Student: The target is an N-acetyltransferase from Catenulispora: MIDMDFVELVAAGQQLTMAYEHILVPSFPADELCSIGDIAALASSGQHLVWVAAEPDGTVAAVAVGEWNPGPRVVLLSYIATRPGMRSGGVGGPLLDRALARWRDTFDPCVVLAEVEDPRHFTASEDHGDPVARLRFYTRRSARALDIPYFQAALGPGKQRVRNLLLMVLHAGPSFAGRGTDTLRGDFLRLYIELYQEACEGTVGTDPEALALFAAIDRPGGVPYLDFSAL

The starting nanobody, numbered sequentially like the target, is: QVQLQESGGGLVQPGGSLRLSCAASGFTDDIVSERWYRQAPGEEREFVAFIPYWGFRGNYADSVKGRFTISRDNGKNTLYLQMNSLKPEDTAVYFCVAVDPNREDSWGQGTQVTVSS

Computed backbone of the complex, before any changes:
């Protein structure tokens, strides 16, 4: 087995180009993937948000990219992927662990979130991969799904919301615990969702779907987690 | 209240490039998103691109995706629009916009972009 280094990228360069062209482009639909220039700017921001798994010869096998929102103190795991053709994959988890360790330290106190397809609404396919396996990737790392009817806000006029997603908690500092047993605070989460809707849709939603989401976030005592042990 | 001033417009041949700038001054603490819109004569304003103020990910109208890049320099409070592979259809007045959830959106005065041979 080839040894891997888990390395922060801090600027544009050959490793970022390899990560973008050989991993991100084939892994994400074009309308979901930002430009390489966007990631280069993020890497050079000093926020420690761009990470790769690299072989000793410098070849990139995996990439993880985060996004920091200082208002609600949330890091979103925006992209994580391995190079196509690496079937046993084994590098994605250790890469995420390394990035999470740095993000916990850099942004303390914070919450780290990820979005994943809800396997209760999807079956395995070329378009969706294996939703159960993707969920298990996170739950093996103690990540937990929030019990909310989460949707991703539409990314501009004429775009559609992305529905049937789980919002996963990869890390939450103790100050984000809700008052209820085994819950997450709703106030920072509401702020996170509102900021995302305002930035993307131009306003905080008042339609039934948005109201259902906010009602779930605003539960007295906090937001409970879903139980996927039966999967 | 934020004030916005665009610059960088001009006349360019098809296939050429321009970089628009939008300098922001005044109170920016509540801004959540910055955007570019454009308007050709006799047409309605058309969305071009946006970026969340705290984010890094540009979002684009289909007509410009792959050719235009939105970015921000927070140190200079300046929004940019890099426009490549320009077409005559891109001819318009370009406006930058700051979105504040507590106020009406702030609009710049606009800068003219003309693409012709």
């Amino acid at each position: 087995m080839i040894d891997m280094d888990f390395v922060e990228l801090v600027a544009a360069g050959q490793q970022l180009t390899m990560a973008y062209e050989h991993i991100l482009v084939p892994s994400f639909p074009a309308d979901e993937l930002c430009s390489i220039g966007d990631i280069a700017a993020l890497a050079s921001s000093g926020q420690h948000l761009v990470w790769v798994a690299a072989e000793p010869d410098g070849t990139v096998a995996a990439v993880a990219v985060g996004e920091w929102n200082p208002g609600p103190r949330v890091v979103l795991l925006s992209y994580i992927a391995t190079r196509p053709g690496m079937r046993s994959g084994g590098v994605g988890g250790p890469l995420l662990d390394r990035a999470l360790a740095r993000w916990r330290d850099t942004f303390d106190p914070c919450v780290v979130l990820a979005e994943v397809e809800d396997p209760r609404h999807f079956t395995a396919s070329e378009d969706h991969g294996d939703p159960v396996a993707r969920l298990r990737f996170y739950t093996r790392r103690s990540a937990r799904a929030l019990d909310i009817p989460y949707f991703q806000a539409a990314l501009g006029p004429g775009k559609q919301r992305v529905r049937n997603l789980l919002l996963m908690v990869l890390h939450a500092g103790p100050s984000f615990a809700g008052r209820g047993t085994d819950t997450l605070r709703g106030d920072f989460l509401r702020l996170y969702i509102e900021l995302y809707q305002e930035a993307c849709e131009g306003t905080v939603g008042t339609d039934p779907e948005a109201l259902a989401l906010f009602a779930a976030i605003d539960r007295p005592g906090g937001v409970p987690y879903l139980d996927f042990s039966a999967l | 209240q934020v004030q916005l001033q665009e610059s960088g417009g001009g006349l360019v041949q098809p296939g050429g490039s321009l970089r628009l700038s939008c300098a922001a001054s005044g109170f920016t603490d509540d801004i959540v998103s910055e955007r570019w819109y454009r308007q050709a004569p006799g047409e309605e304003r058309e969305f071009v691109a946006f970026i969340p103020y705290w984010g890094f990910r540009g979002n684009y109208a289909d007509s410009v995706k792959g050719r235009f890049t939105i970015s921000r320099d927070n140190g200079k409070n300046t929004l940019y629009l890099q426009m490549n592979s320009l077409k005559p259809e891109d001819t318009a007045v370009y406006f930058c916009v700051a979105v504040d959830p507590n106020r009406e959106d702030s609009w710049g005065q606009g800068t003219q972009v003309t693409v012709s041979s």

Tutor: All structures and binding changes here are computed predictions, not observations.

Student: Summarise the predicted binding consequence of G55P+R57L.

Tutor: Greatly reduced binding. In the binder's CDR2, R57 lies against target E32 and C34 and hydrogen-bonds to the E32 backbone, which leucine's side chain cannot do. G55 only grazes target E67, but proline may distort the loop. The mutant has no reliable pose, and either replacement could be responsible.

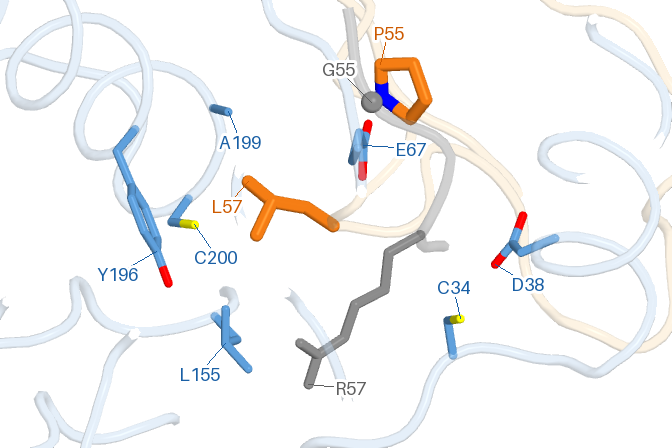
G55P+R57L near target C34, D38 and E67, with old side chains gray, new ones orange and target residues blue. Here and below, any dashes link polar atoms that lie close in one sampled model; the text follows the consensus of the predictions, so the two can differ.

Student: Predicted gain, loss or no change from F56S+R57S?

Tutor: A large loss, with no convincing pose. Binder F56 nestles among target C34, D38, L42, V65, E67, S78 and Y79. Serines probably leave that pocket empty and give up R57's reach.

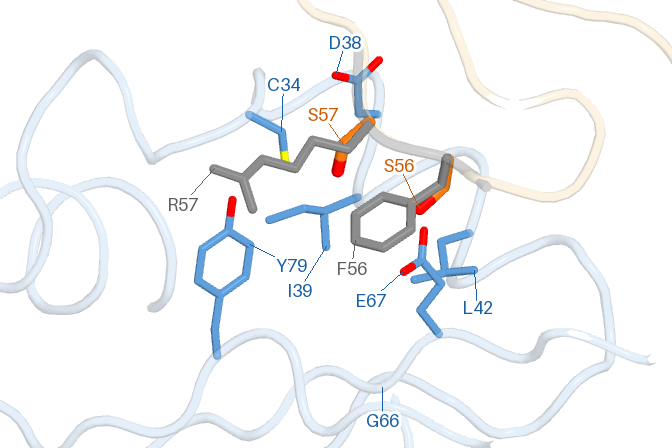
F56S+R57S, overlaid on the earlier pose, near target C34, L42 and Y79.

Student: Should I expect D100S to leave binding intact, or change it?

Tutor: Expect a change for the better, making this the running best. Both residues at this CDR3 position only brush target E198, so contacts don't explain it. Removing a negative charge near that glutamate may ease repulsion.

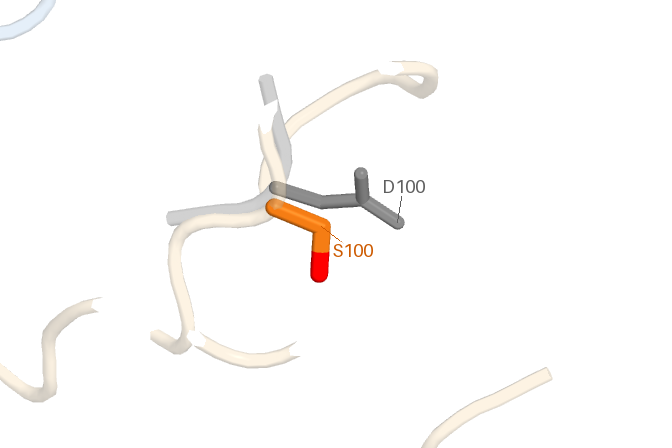
D100S, with no target residue close enough to draw.

Student: Tell me whether F56S+V99K is predicted to bind better or worse than the running best.

Tutor: Much worse, with no dependable pose. Binder V99 hardly reaches target E198, and any attraction lysine offers there evidently fails to compensate. Losing the F56 ring is again the likelier cause.

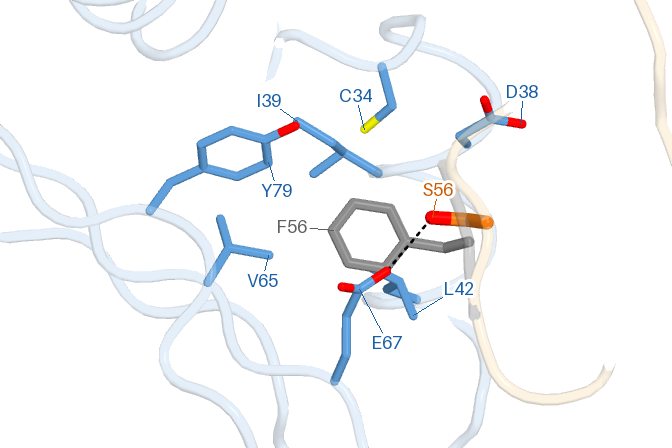
F56S near target C34, L42, V65 and Y79.

Student: What is the predicted consequence of W54D+R57S?

Tutor: Sharply reduced binding, and no settled pose. In the running best, binder W54 hydrogen-bonds to target E67 and rests against N69, L195, Y196 and A199, while R57 now forms a salt bridge with E67. The mutant removes both partners of that glutamate and probably sets an acid beside it.

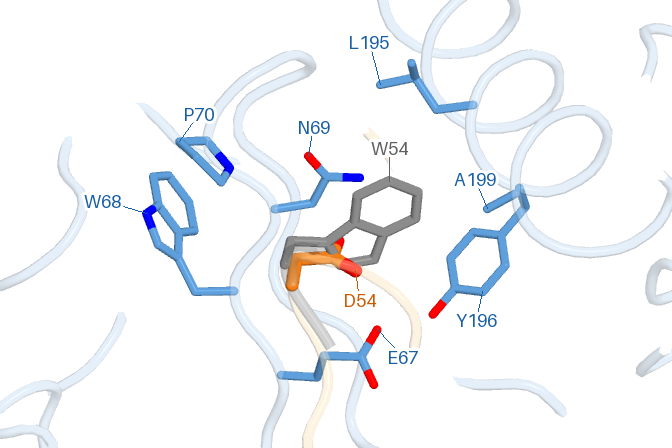
W54D, overlaid on the earlier pose, near target E67, L195 and Y196.

Student: Gain, loss or no change predicted for F50N+G55N?

Tutor: A large loss, with no trustworthy placement. Binder F50 covers target L155, G156, A199 and C200, a largely nonpolar patch that may suit asparagine poorly. Replacing G55 could also strain CDR2.

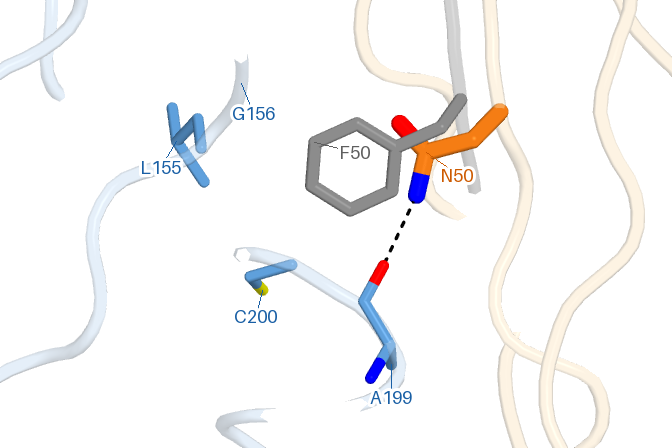
F50N near target L155, G156, A199 and C200.

Student: Should I expect R35Y+F56L to preserve binding or alter it?

Tutor: Expect it to be far worse, with no clear pose. R35, in the binder's CDR1, hydrogen-bonds to the backbone of target A199, which tyrosine may not manage. Leucine keeps position 56 hydrophobic but lacks the broad ring. Their effects can't be separated.

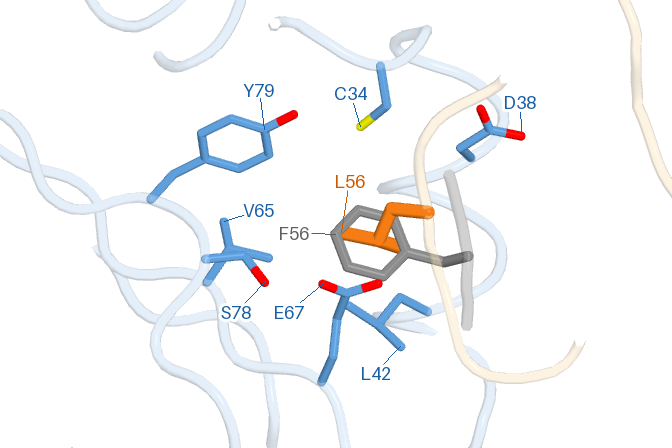
F56L near target C34, L42, V65 and Y79.

Student: Is F50L+S100R predicted to bind better or worse than the running best?

Tutor: Better, so both carry forward. Of F50's target contacts, leucine keeps only C200, and R100 has no lasting partner. The backbone of binder Y60 gains a hydrogen bond to target K159, although binder K65 brings a like charge near that lysine. Binder W54 loses its hydrogen bond to target E67, and F56 its contact with target D38. These mixed changes don't clearly explain the gain.

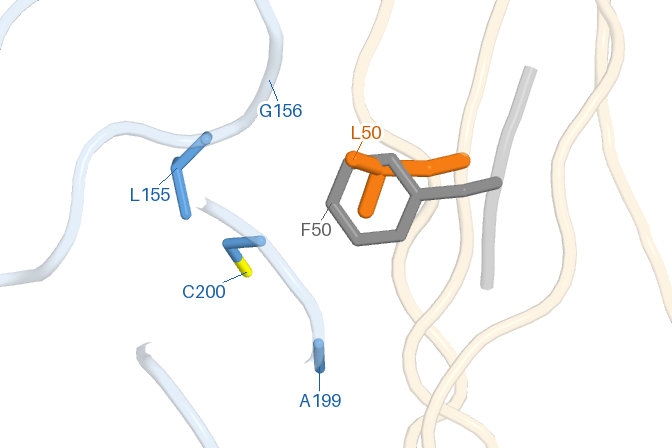
F50L near target L155, G156, A199 and C200.

Student: Summarise what Y53S+P101L is predicted to do.

Tutor: Enhanced binding, and a new running best. Neither residue at binder position 53 holds a target contact. P101 only skims target E198, whereas leucine reaches target L195, a plausible hydrophobic gain, though not tested alone. Binder F56 also regains target D38, and V99 settles against target E198.

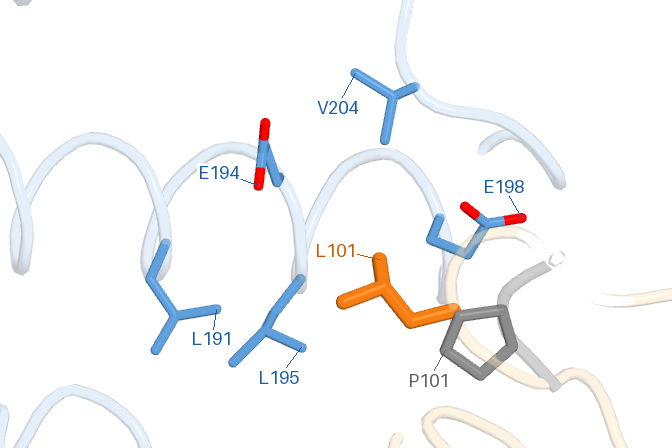
P101L near target L191, L195 and E198.

Student: Predicted gain, loss or no change from S33H+L101I?

Tutor: A large loss, leaving the pose uncertain. Binder S33 sits against target A199 and hydrogen-bonds to its backbone, where histidine may be too bulky. Isoleucine branches closer to the backbone than leucine and might also meet target L195 less well.

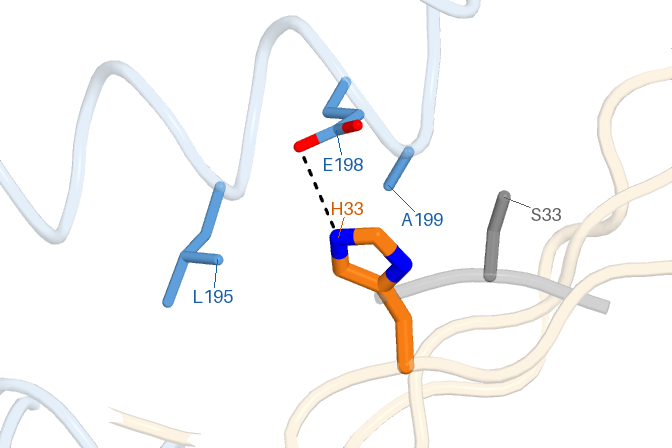
S33H near target L195, E198 and A199.

Student: Should I expect W54D alone to leave binding intact?

Tutor: No, expect it to be far worse, with no reliable pose. This isolates binder W54, which in the running best again hydrogen-bonds to target E67 while touching N69, L195, Y196 and A199. Aspartate probably both uncovers that surface and repels E67.

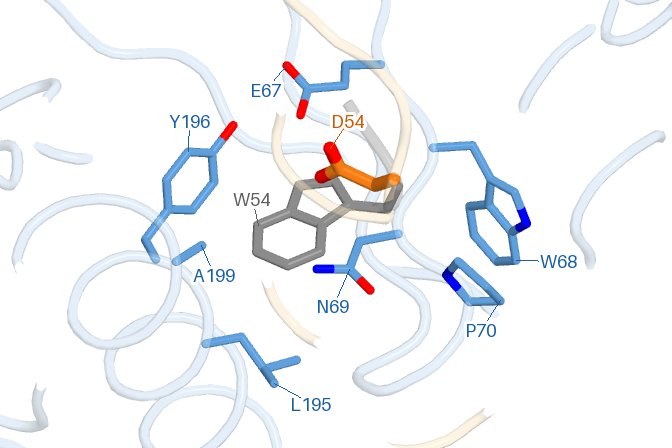
W54D, overlaid on the earlier pose, near target E67, N69 and Y196.

Student: Tell me whether W54V+R100Y comes out better or worse in the predictions.

Tutor: Much worse, again without a credible pose. Binder R100 only brushes target E198, so W54 is the stronger suspect. Valine is hydrophobic but small and offers no side-chain hydrogen bond, suggesting that greasiness alone is not enough.

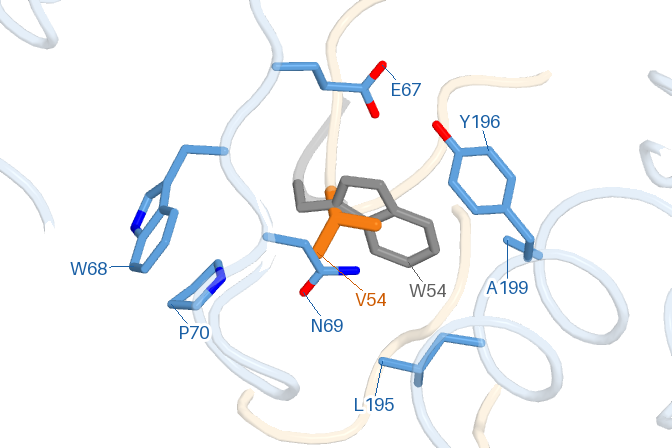
W54V, overlaid on the earlier pose, near target E67, L195 and Y196.

Student: What binding consequence is predicted for G55L+F56G?

Tutor: Greatly reduced binding. The new leucine leans on target E67, but glycine at 56 merely grazes D38 and E67, vacating the pocket. Binder W54 also loses its packing with target E67, and Y60 its bond to target K159. Bulk next door apparently cannot substitute for the ring.

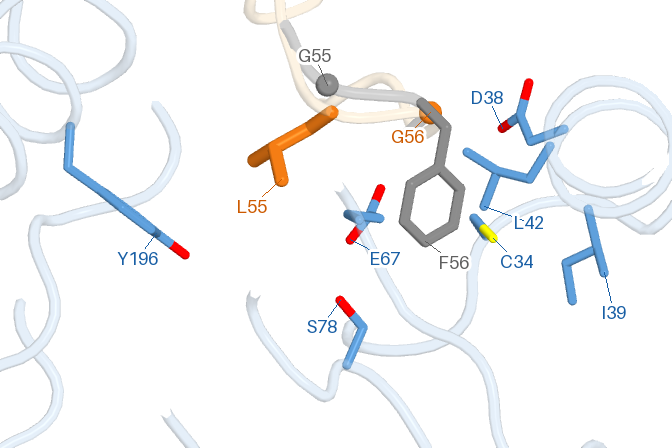
G55L+F56G near target C34, D38, L42 and E67.

Student: Gain, loss or no change expected from R57K+N102Y?

Tutor: A predicted gain, so both are kept. Binder R57 now touches only target C34, and lysine adds Y79. N102 scarcely meets target E198 and V204, whereas tyrosine lies against E194 and V204, hydrogen-bonds to E194 and bonds to E198 through its backbone. Those contacts point to the tyrosine, but neither replacement is isolated.

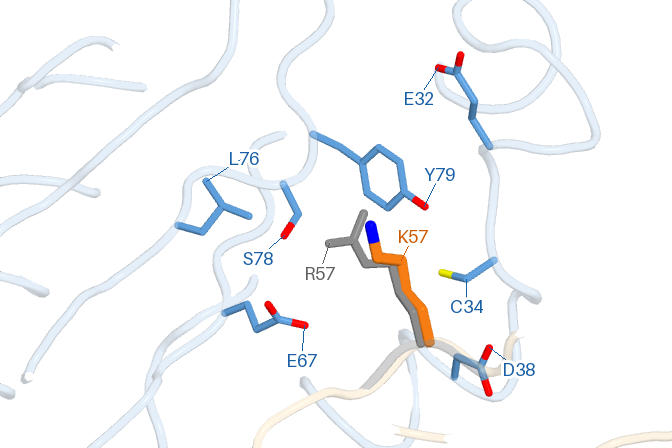
R57K near target C34, E67 and Y79.

Student: Should I expect R100D+Y102E to leave binding as it is, or change it?

Tutor: Expect a large change for the worse, with no settled pose. The binder loses Y102's ring and gains two acids near target E194 and E198. Repulsion would fit the earlier benefit of D100S.

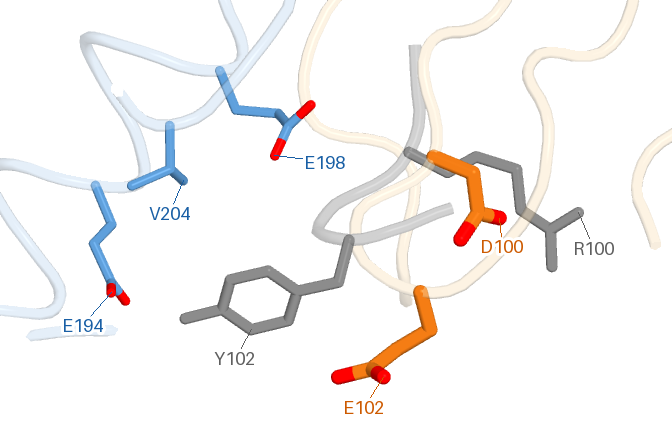
R100D+Y102E, overlaid on the earlier pose, near target E194, E198 and V204.

Student: Which design is best overall?

Tutor: The one carrying F50L+Y53S+R57K+D100R+P101L+N102Y, predicted to bind far better than the start, with a confidently modelled interface: QVQLQESGGGLVQPGGSLRLSCAASGFTDDIVSERWYRQAPGEEREFVALIPSWGFKGNYADSVKGRFTISRDNGKNTLYLQMNSLKPEDTAVYFCVAVRLYREDSWGQGTQVTVSS

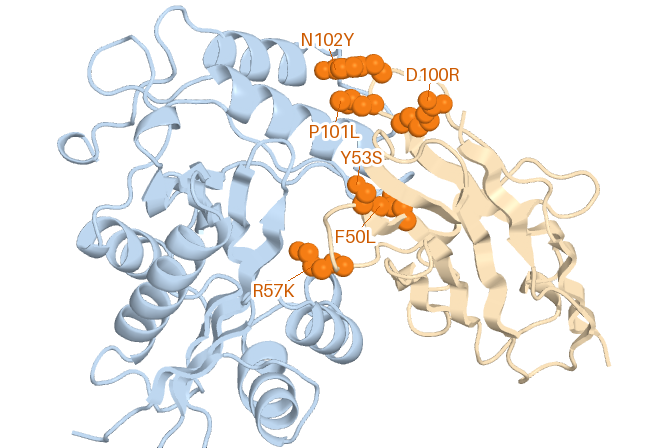
The final complex, target pale blue and binder pale orange, with side chains that differ from the start as orange spheres.

Student: What does this target want from a binder?

Tutor: The predictions favor two aromatic anchors in CDR2: W54 between target E67 and the L195–A199 stretch, and F56 in the pocket around target C34, L42, V65 and Y79. Beside them, the best design keeps glycine at 55, a long basic residue at 57 and a nonpolar one at 50. In CDR1, small S33 and long R35 hydrogen-bond to the target backbone at A199, with R35 also reaching C200, while framework Y60 and D62 hold target K159.

In CDR3, the predictions favor leucine at 101 against target L195 and tyrosine at 102 against target E194 and V204. They argue against shrinking either anchor, crowding position 33, or placing acids near target E67, E194 and E198. Only D100S and W54D are tested alone, so the other preferences are inferred from pairs and contacts.